Nanobody variants against a bacterial chromosome partitioning protein

The nanobody covers a patch of helices, strands and loops on its target, a bacterial chromosome partitioning protein. Aromatic side chains there offer nonpolar packing, while acidic and polar groups offer salt bridges and hydrogen bonds.

Target sequence: MKIIAIANQKGGVAKTTSTYNLAAAKAVASKKNRVLMIDLDPQASLTISCGLEPGTGNMEKYNICALFETDKHKQINPAECCFTVDATGLENLYLLPSDLELAVKEGNLIGTRNSDVRLYTALEQLAPYFDYCFIDCPPQLGTLLRNALTAANEVIVPSKTDYLSYRGLKALMETIEGIRSGDGARSLNPDLEFRGVIATLYKGSSNDHRDVLELLKKNYNVLGVVKDTVEVNRRLIEGLPIVLANKGAEVSGVYKNIADKIQK

Starting nanobody: QLQLVESGGGLVQAGGSMRLSCAASGSIMLQVMGWHRQAPGKQRELVAAIKLEIINYDDSVKGRFTISRDNTKNTVYLQMNSLKVEDTAVYYCARLRNGYDNYYYWGQGTQVTVSS

A model of the two together, with the target as the first chain:
């Protein structure tokens, strides 16, 4: 299973949009691609974007919090927490939904043994069911983000095409390197690779955005440029990714092109 | 969408047993699969649902019916024991929504008739 963490410390960078569109593009590319999305953010933005209400129906019990349960009498098979994204009509696209209790679960992991490998362990059990996994990471540099980076093969970083967002990338790159290298201790994930940046919310008419895009290209691998359009900013009332809601949009082409280069 | 083909229906005496099969045209591994039934003049009702190891039964069939599946054959089974006349219905295999109380689609159905 190929595991991609979608990470950034800043909000409003189209992180959730990028996660949903990359996963949906991969699922649309072939029915043979079994694609899992994981909502690892307590705000549950990806879960809501899929047209689902956290804590309702089967998701009350079967959600991301089950992967962080330390009481063996309460442990649930992670595969039971994977749901088709019914709004898309795609039979090969699944969500492991978030829940508001995830923040409490993260707090309870502080000081516990093996707190950083819980997601890794769960994803080993899910590997027979899926070919690709996309993790919508929380913005905070905490236990949940460390779980995602410990489990992932690669990291993709959506970043707004402004100077402050560009400056914020250095701290995230140091965190990724810390996981990969172990910071003078045993590495949690020595094979972790930084795939690249998606330059998001780009305005071609802005001199500042053009300058920042050139800085991104100079210092990082830029996987694609996503313009600041109504499609990217569209509210998630429809429960659909842009690659399905508007297949002909330029943004859809960008996400499809990035997804096509992601191979097991 | 998967094609669902039910088989194994027919006529059986009360107290008897019958096994229904539902062959799917593709993988059912993470799908919520189930059986609904519709008696003459009644609404379709859930009989049983299965997702991996999690099983749900309607109260009217608990202890008499067993749902199972074979992921290598992409087949769902309904073993019906201690059959009653009120079990007479058309039985539909379905791909269910995550709530079990709704569906994506069903097969053509198979008639089960329980005679006294």
């Amino acid at each position: 299973m190929k595991i991609i963490a979608i990470a950034n410390q800043k909000g409003g960078v189209a992180k959730t949009t990028s996660t949903y569109n990359l996963a949906a593009a991969k699922a649309v590319a072939s029915k043979k691609n079994r694609v899992l999305m994981i909502d690892l953010d307590p705000q549950a933005s990806l879960t809501i974007s899929c047209g689902l209400e956290p804590g309702t129906g089967n998701m009350e019990k079967y959600n991301i919090c089950a992967l962080f349960e330390t009481d063996k009498h309460k442990q649930i098979n992670p595969a039971e927490c994977c749901f088709t994204v019914d709004a898309t009509g795609l039979e090969n696209l699944y969500l492991l939904p978030s829940d508001l209790e995830l923040a409490v679960k993260e707090g309870n992991l502080i000081g516990t043994r093996n707190s950083d490998v819980r997601l890794y362990t769960a994803l080993e059990q899910l590997a027979p069911y899926f070919d690709y996994c996309f993790i919508d990471c929380p913005p905070q540099l905490g236990t949940l983000l460390r779980n995602a980076l410990t489990a992932a093969n690669e990291v993709i970083v959506p970043s707004k095409t402004d100077y402050l967002s560009y400056r914020g990338l250095k701290a995230l790159m140091e965190t990724i390197e810390g996981i990969r290298s172990g910071d003078g201790a045993r590495s949690l994930n020595p094979d972790l690779e930084f795939r690249g940046v998606i330059a998001t919310l780009y305005k071609g008419s802005s001199n500042d955005h053009r300058d920042v895009l050139e800085l991104l290209k100079k210092n990082y691998n830029v996987l694609g440029v996503v313009k600041d359009t109504v499609e990217v900013n569209r509210r998630l009332i429809e429960g659909l990714p842009i690659v399905l809601a508007n297949k002909g949009a330029e943004v859809s082409g960008v996400y499809k092109n990035i997804a096509d280069k992601i191979q097991k | 969408q998967l094609q669902l083909v039910e088989s194994g229906g027919g006529l059986v005496q009360a107290g008897g047993s019958m096994r229904l099969s539902c062959a799917a045209s593709g993988s059912i591994m993470l799908q919520v699969m189930g059986w609904h039934r519709q008696a003459p003049g009644k609404q379709r009702e859930l009989v049983a649902a299965i997702k991996l190891e999690i099983i749900n039964y309607d109260d009217s069939v608990k202890g008499r019916f067993t749902i199972s599946r074979d992921n290598t054959k992409n087949t769902v089974y309904l073993q019906m024991n201690s059959l009653k006349v009120e079990d007479t219905a058309v039985y539909y295999c379905a791909r269910l929504r995550n709530g079990y109380d709704n569906y994506y689609y069903w097969g053509q159905g198979t008639q089960v008739t329980v005679s006294s």

All structures and binding effects here are computed, and none has been tested experimentally. Numbering runs sequentially along each chain, without an antibody scheme. Each trial makes replacements in the current lead, the best binder so far, and is judged against it.

Q: In trial 1, does the Leu52→Asn/Tyr104→Ser variant hold the target more tightly than the starting design?

A: Seemingly not; its predicted grip loosens greatly. In the current lead, Leu52 of CDR2 rests against target Ala79, Glu80 and Tyr129, and Tyr104 of CDR3 hydrogen-bonds to target Asp86. The variant has no reliable modelled placement. Lost nonpolar packing, serine's shorter reach or both could be responsible.

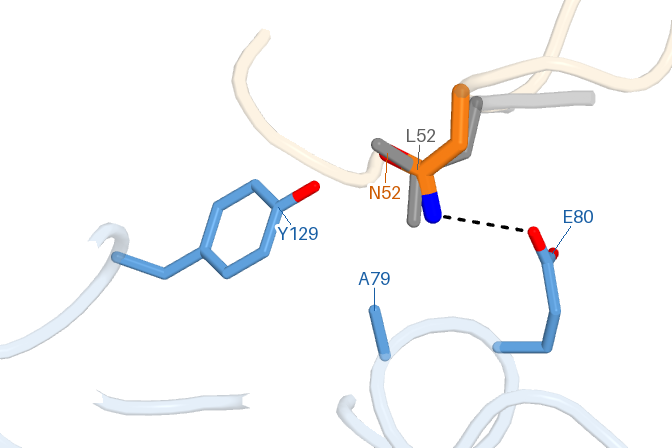
Leu52→Asn, with the old side chain in gray, the new one in orange, and target Ala79, Glu80 and Tyr129 in blue. These views use one predicted model apiece and draw its polar contacts as dashes; the discussion ignores those that don't recur across predictions.

Q: In trial 2, what is the effect of Leu52→Met/Arg97→Ile on binding?

A: Very unfavourable: predicted binding suffers, and the binder's position becomes uncertain. Methionine is nonpolar but may fit against target Ala79 and Tyr129 less well than branched leucine. Binder Arg97 only grazes target Asp86, though removing its positive charge could also matter.

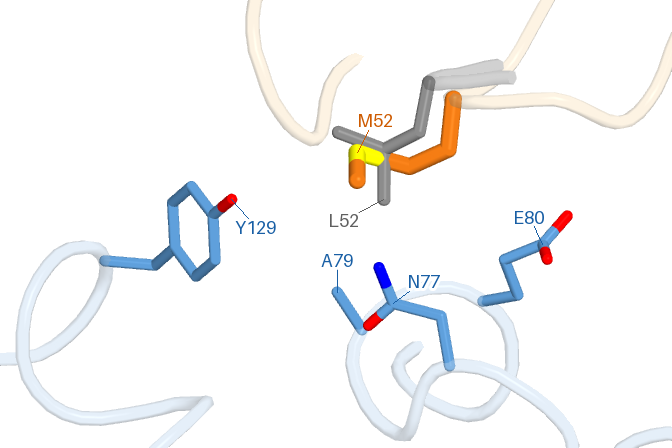
Leu52→Met with target Asn77, Ala79, Glu80 and Tyr129.

Q: In trial 3, how is binding affected by Leu30→Trp/Leu52→His?

A: Very negatively, by prediction. Leu30 of CDR1 normally nestles against target Tyr94, Tyr129 and Phe130. Tryptophan may be too bulky there, while histidine brings polarity to the neighbouring leucine contact. No dependable complex emerges to distinguish these possibilities.

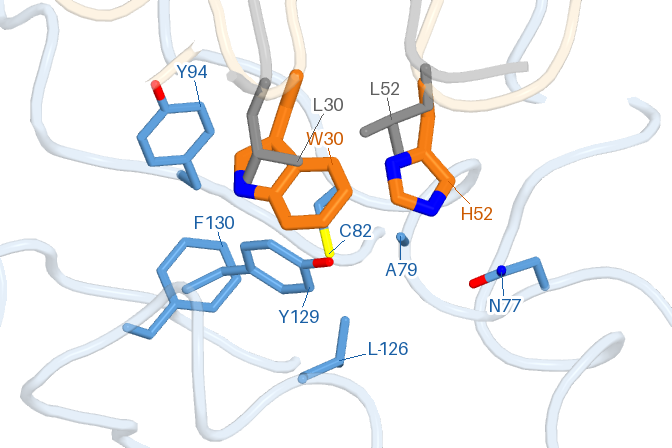
Leu30→Trp/Leu52→His with target residues including Ala79, Tyr94, Tyr129 and Phe130.

Q: In trial 4, would Gly99→Arg/Tyr105→Lys be considered affinity-maturing?

A: No, it sharply erodes predicted affinity and leaves the binding arrangement unresolved. The original CDR3 residues merely brush target Asn58 and Glu91, respectively, so contacts explain little. The loop may depend on glycine's flexibility or tyrosine's support.

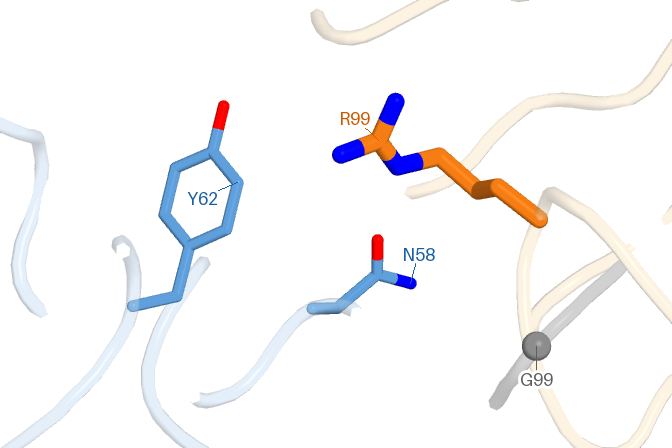
Gly99→Arg with target Asn58 and Tyr62, the variant overlaid on the earlier design's pose.

Q: In trial 5, does the Leu30→Val/Gln31→Phe variant hold on more tightly?

A: Seemingly not; its modelled grip is far looser, with no trustworthy docking position. Valine may be too short to fill leucine's place against the target's aromatic cluster. Phenylalanine cannot supply the side-chain hydrogen bond that binder Gln31 makes to target Tyr94.

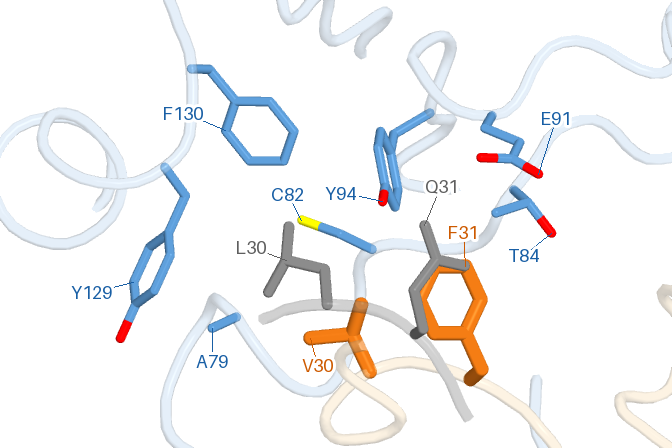
Leu30→Val/Gln31→Phe with target residues including Thr84, Tyr94, Tyr129 and Phe130.

Q: In trial 6, how would you characterise the effect of Lys51→Gln/Glu53→Asp?

A: Strongly unfavourable: computed binding suffers, and the variant cannot be placed reliably. Lys51 of CDR2 donates hydrogen bonds to the backbone of target Glu80 and Cys82, a job that shorter, neutral glutamine may do poorly. Binder Glu53 only skims target Glu80, but its replacement may contribute too.

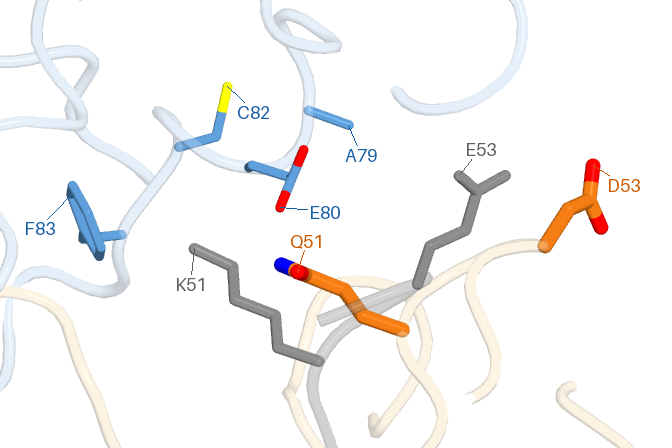
Lys51→Gln/Glu53→Asp with target Ala79, Glu80, Cys82 and Phe83.

Q: In trial 7, how is binding affected by Ile54→Arg/Tyr100→Trp?

A: Positively, by prediction, and both replacements enter the current lead. Arg54 in CDR2 keeps isoleucine's packing against target Tyr62 and Glu80, adding a salt bridge to that glutamate and a hydrogen bond to target Asn58. Binder Trp100, like the tyrosine before it, hardly meets Asn58. A long, positive side chain plausibly suits this acidic spot, although neither replacement is tested alone.

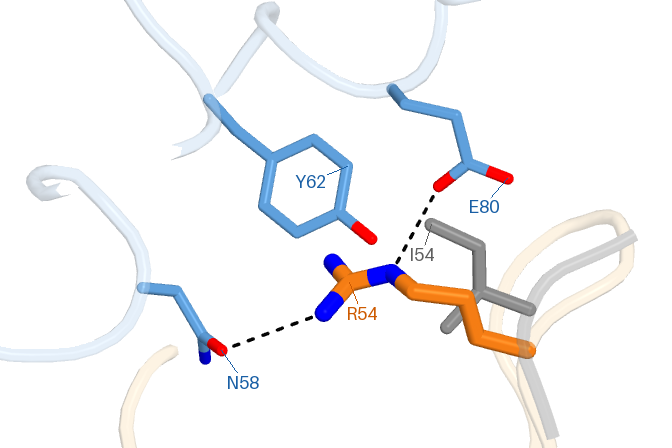
Ile54→Arg with target Asn58, Tyr62 and Glu80.

Q: In trial 8, would Gly26→Lys/Val32→Leu count as affinity-maturing?

A: No, predicted affinity falls steeply. Neither original CDR1 residue keeps a consistent contact with the target, and the variant yields no convincing complex, so contacts leave the loss unexplained.

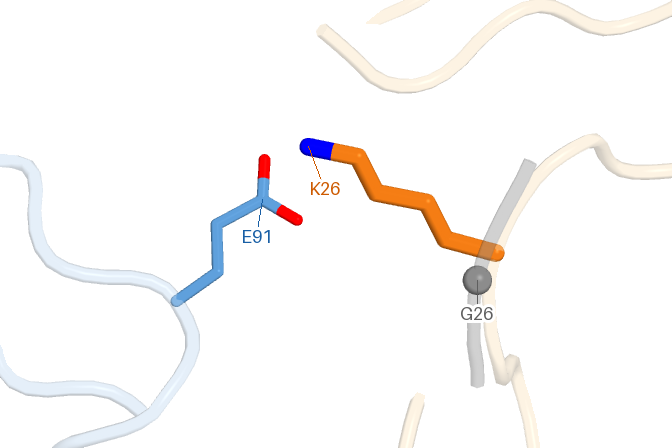
Gly26→Lys with target Glu91.

Q: In trial 9, does the Gly26→Lys/Leu96→Pro variant hold on more tightly?

A: Seemingly yes; its predicted grip tightens, and it becomes the current lead. Neither original residue engages the target steadily. Now Lys26 hydrogen-bonds to the backbone of target Gly89 and lies against target Glu91, while Pro96 of CDR3 grazes target Asp86.

The binder also shifts. The backbones of its Ser27 and Met29 gain hydrogen bonds to target Glu91 and Tyr94, respectively, and its Gln31 switches from target Tyr94 to Thr84. Binder Arg54 gives up its bond to target Asn58 and its packing on Glu80, but keeps the salt bridge. Lysine may anchor CDR1 while proline stiffens CDR3, though this trial cannot divide the credit.

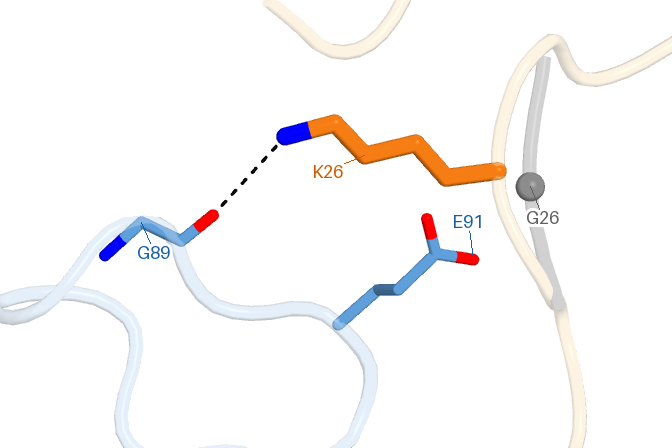
Gly26→Lys with target Gly89 and Glu91, the old binder overlaid on the new pose.

Q: In trial 10, what is the effect of Met29→Phe/Arg54→Thr?

A: Unfavourable: predicted binding suffers. Binder Phe29 retains the backbone bond to target Tyr94 and packing on Tyr129, but no longer packs against Tyr94. Binder Thr54 trades the salt bridge with target Glu80 for a hydrogen bond and loses target Tyr62. CDR3 gains bonds to target Gly57 and Asn58 while losing one to Asp86, apparently too little compensation.

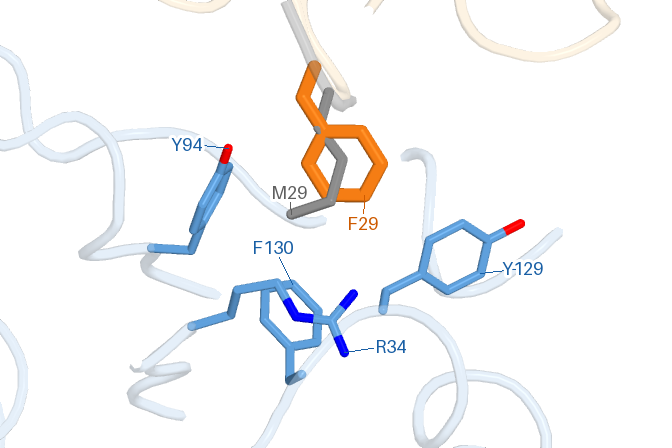
Met29→Phe with target Arg34, Tyr94, Tyr129 and Phe130.

Q: In trial 11, how is binding affected by Met29→Val/Arg54→Val?

A: Very negatively in the model. Binder Val29 keeps target Tyr129 but loses Tyr94. Binder Val54 touches target Tyr62 and Glu80 and bonds to the latter through its backbone, yet cannot form a salt bridge. Elsewhere, binder Gln31 and Arg95 leave target Thr84 for Tyr94 and Glu91, respectively. The short valines probably lack the reach these sites favor.

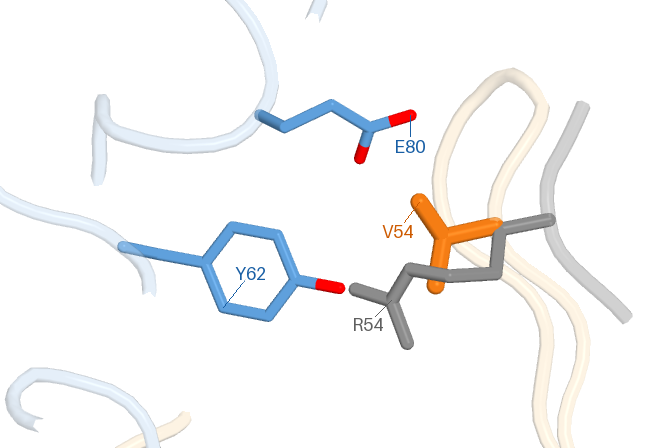
Arg54→Val with target Tyr62 and Glu80.

Q: In trial 12, would Lys51→Arg be considered affinity-maturing?

A: No, it severely erodes predicted affinity. Arginine preserves lysine's bonds to the backbone of target Glu80 and Cys82, and also reaches target Ala79 and Phe83. However, binder Gln31, Arg95 and Asn98 lose hydrogen bonds to target Thr84. The larger group may gain local contacts by unsettling the neighbouring network, so keeping the charge is apparently not enough.

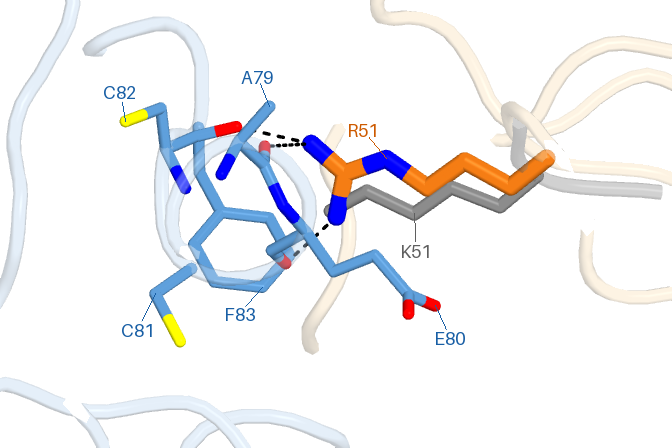
Lys51→Arg with target Ala79, Glu80, Cys81, Cys82 and Phe83.

Q: In trial 13, does the Leu30→Glu/Lys51→Val variant hold on more tightly?

A: Seemingly not; its computed grip weakens drastically, and its placement is uncertain. Glutamate would put a charge where leucine meets target Ala79 and the aromatic cluster, probably at a cost in lost hydration. Valine has no amino group to replace lysine's bonds to the target backbone.

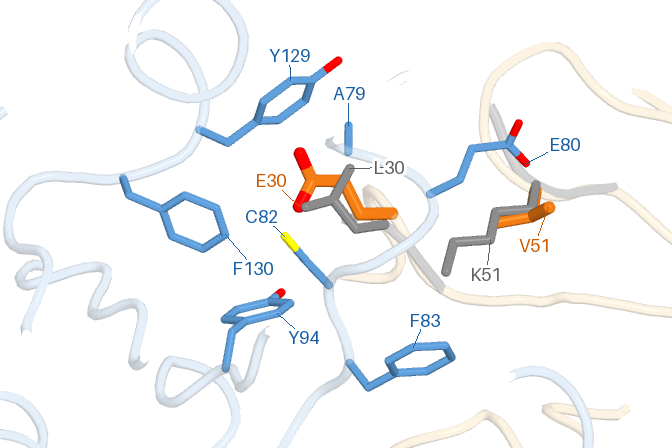
Leu30→Glu/Lys51→Val overlaid on the earlier design's pose, with target residues including Glu80, Cys82, Tyr94, Tyr129 and Phe130.

Q: In trial 14, how would you characterise the effect of Val32→Ile/Leu52→Thr?

A: Highly unfavourable: predicted binding suffers. Binder Ile32 sits more firmly against target Asn58 than valine does. Binder Thr52 still meets target Ala79 but exchanges packing on Glu80 for hydrogen bonds, and binder Asn98 loses a bond to target Asp86. The added polar contacts may be poor substitutes for leucine's nonpolar bulk, though either replacement could be responsible.

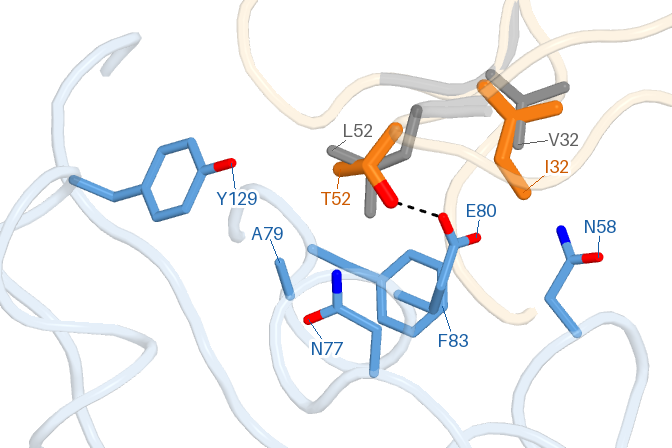
Val32→Ile/Leu52→Thr with target residues including Asn58, Ala79, Glu80 and Tyr129.

Q: In trial 15, how is binding affected by Leu30→Thr/Gly99→Tyr?

A: Very negatively, by prediction, with no clear bound arrangement. Threonine is smaller and more polar than leucine, probably a poor match for the target's aromatic cluster. Binder Gly99 lightly contacts target Gly51 and Leu52, where tyrosine might crowd the surface or strain CDR3.

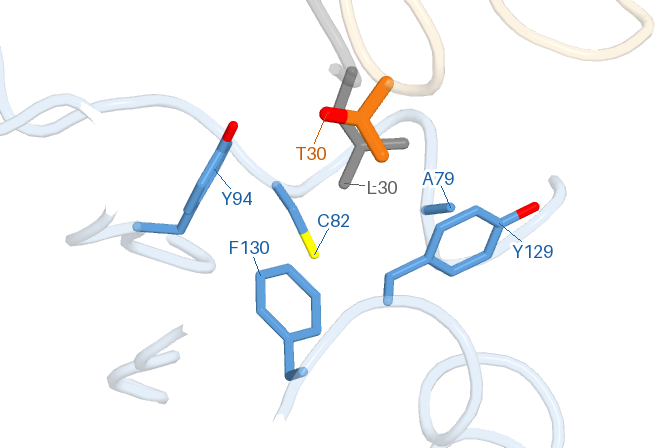
Leu30→Thr with target Ala79, Cys82, Tyr94, Tyr129 and Phe130.

Q: In trial 16, would Val32→Leu count as affinity-maturing?

A: Yes, predicted affinity rises, and Leu32 joins the current lead. Like valine, it only brushes target Asn58, and binder Arg95 loses its bond to target Thr84, so contacts do not explain the gain. This variant differs from that of trial 8 only by binder Pro96, suggesting that proline lets the nanobody accommodate Lys26 and Leu32 together.

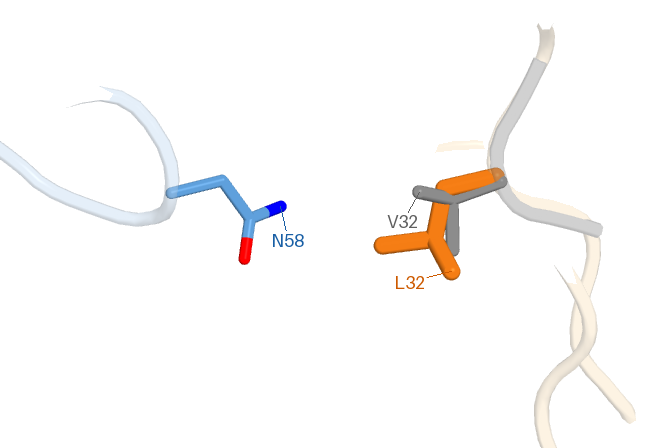
Val32→Leu with target Asn58.

Q: In trial 17, does the Met29→Tyr/Asn98→Ala variant hold on more tightly?

A: Seemingly not; its predicted grip is much looser. Binder Tyr29 keeps the contacts with target Tyr94 and Tyr129 and swaps packing on Arg34 for a hydrogen bond. Binder Ala98 still meets target Phe83 but loses asparagine's bonds to Thr84 and Asp86. That loss plausibly outweighs new backbone bonds from binder Gly99 to target Thr56, Gly57 and Asn58, although the replacements are not tested separately.

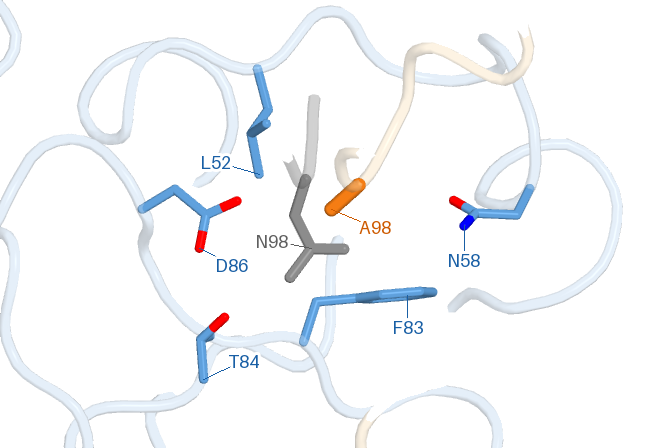
Asn98→Ala with target Leu52, Asn58, Phe83, Thr84 and Asp86.

The best design overall comes from trial 16 and carries Gly26→Lys/Val32→Leu/Ile54→Arg/Leu96→Pro/Tyr100→Trp. It is predicted to bind far better than the start, with a confidently modelled interface.

Final nanobody: QLQLVESGGGLVQAGGSMRLSCAASKSIMLQLMGWHRQAPGKQRELVAAIKLERINYDDSVKGRFTISRDNTKNTVYLQMNSLKVEDTAVYYCARPRNGWDNYYYWGQGTQVTVSS

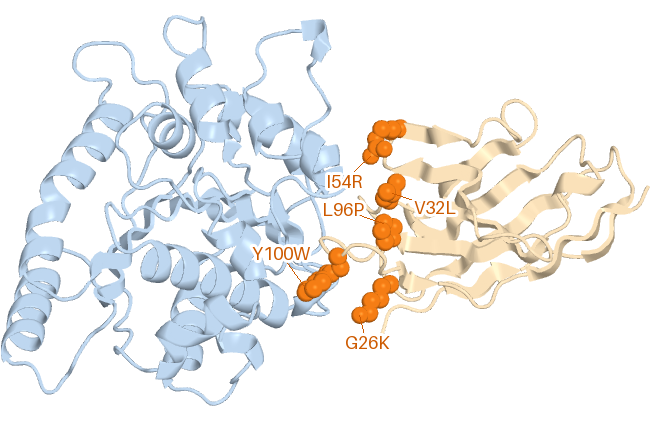
The whole final complex, with the target pale blue, the binder pale orange and side chains that differ from the start as orange spheres.

Against this target, the predictions favor medium-sized nonpolar side chains on the aromatic patch: binder Leu30 against target Tyr94, Tyr129 and Phe130, flanked by binder Met29 and Leu52. Nearby they favor long, positive side chains, with Lys51 reaching the backbone of target Glu80, Arg54 pairing with that glutamate's charge, and Lys26 meeting target Gly89 and Glu91. The amides of binder Gln31 and Asn98 bond to target Thr84, while binder Asn98 and Arg95 engage target Asp86. Binder Leu32 and Pro96 appear to help indirectly, perhaps by shaping the loops.

The predictions argue most directly against arginine at binder position 51. Paired replacements also caution against changing the size or polarity of the leucines at 30 and 52, replacing Met29, shortening Arg54, removing the amide of Asn98 or enlarging Gly99. Extra local contacts are not expected to help when they disrupt the surrounding interface.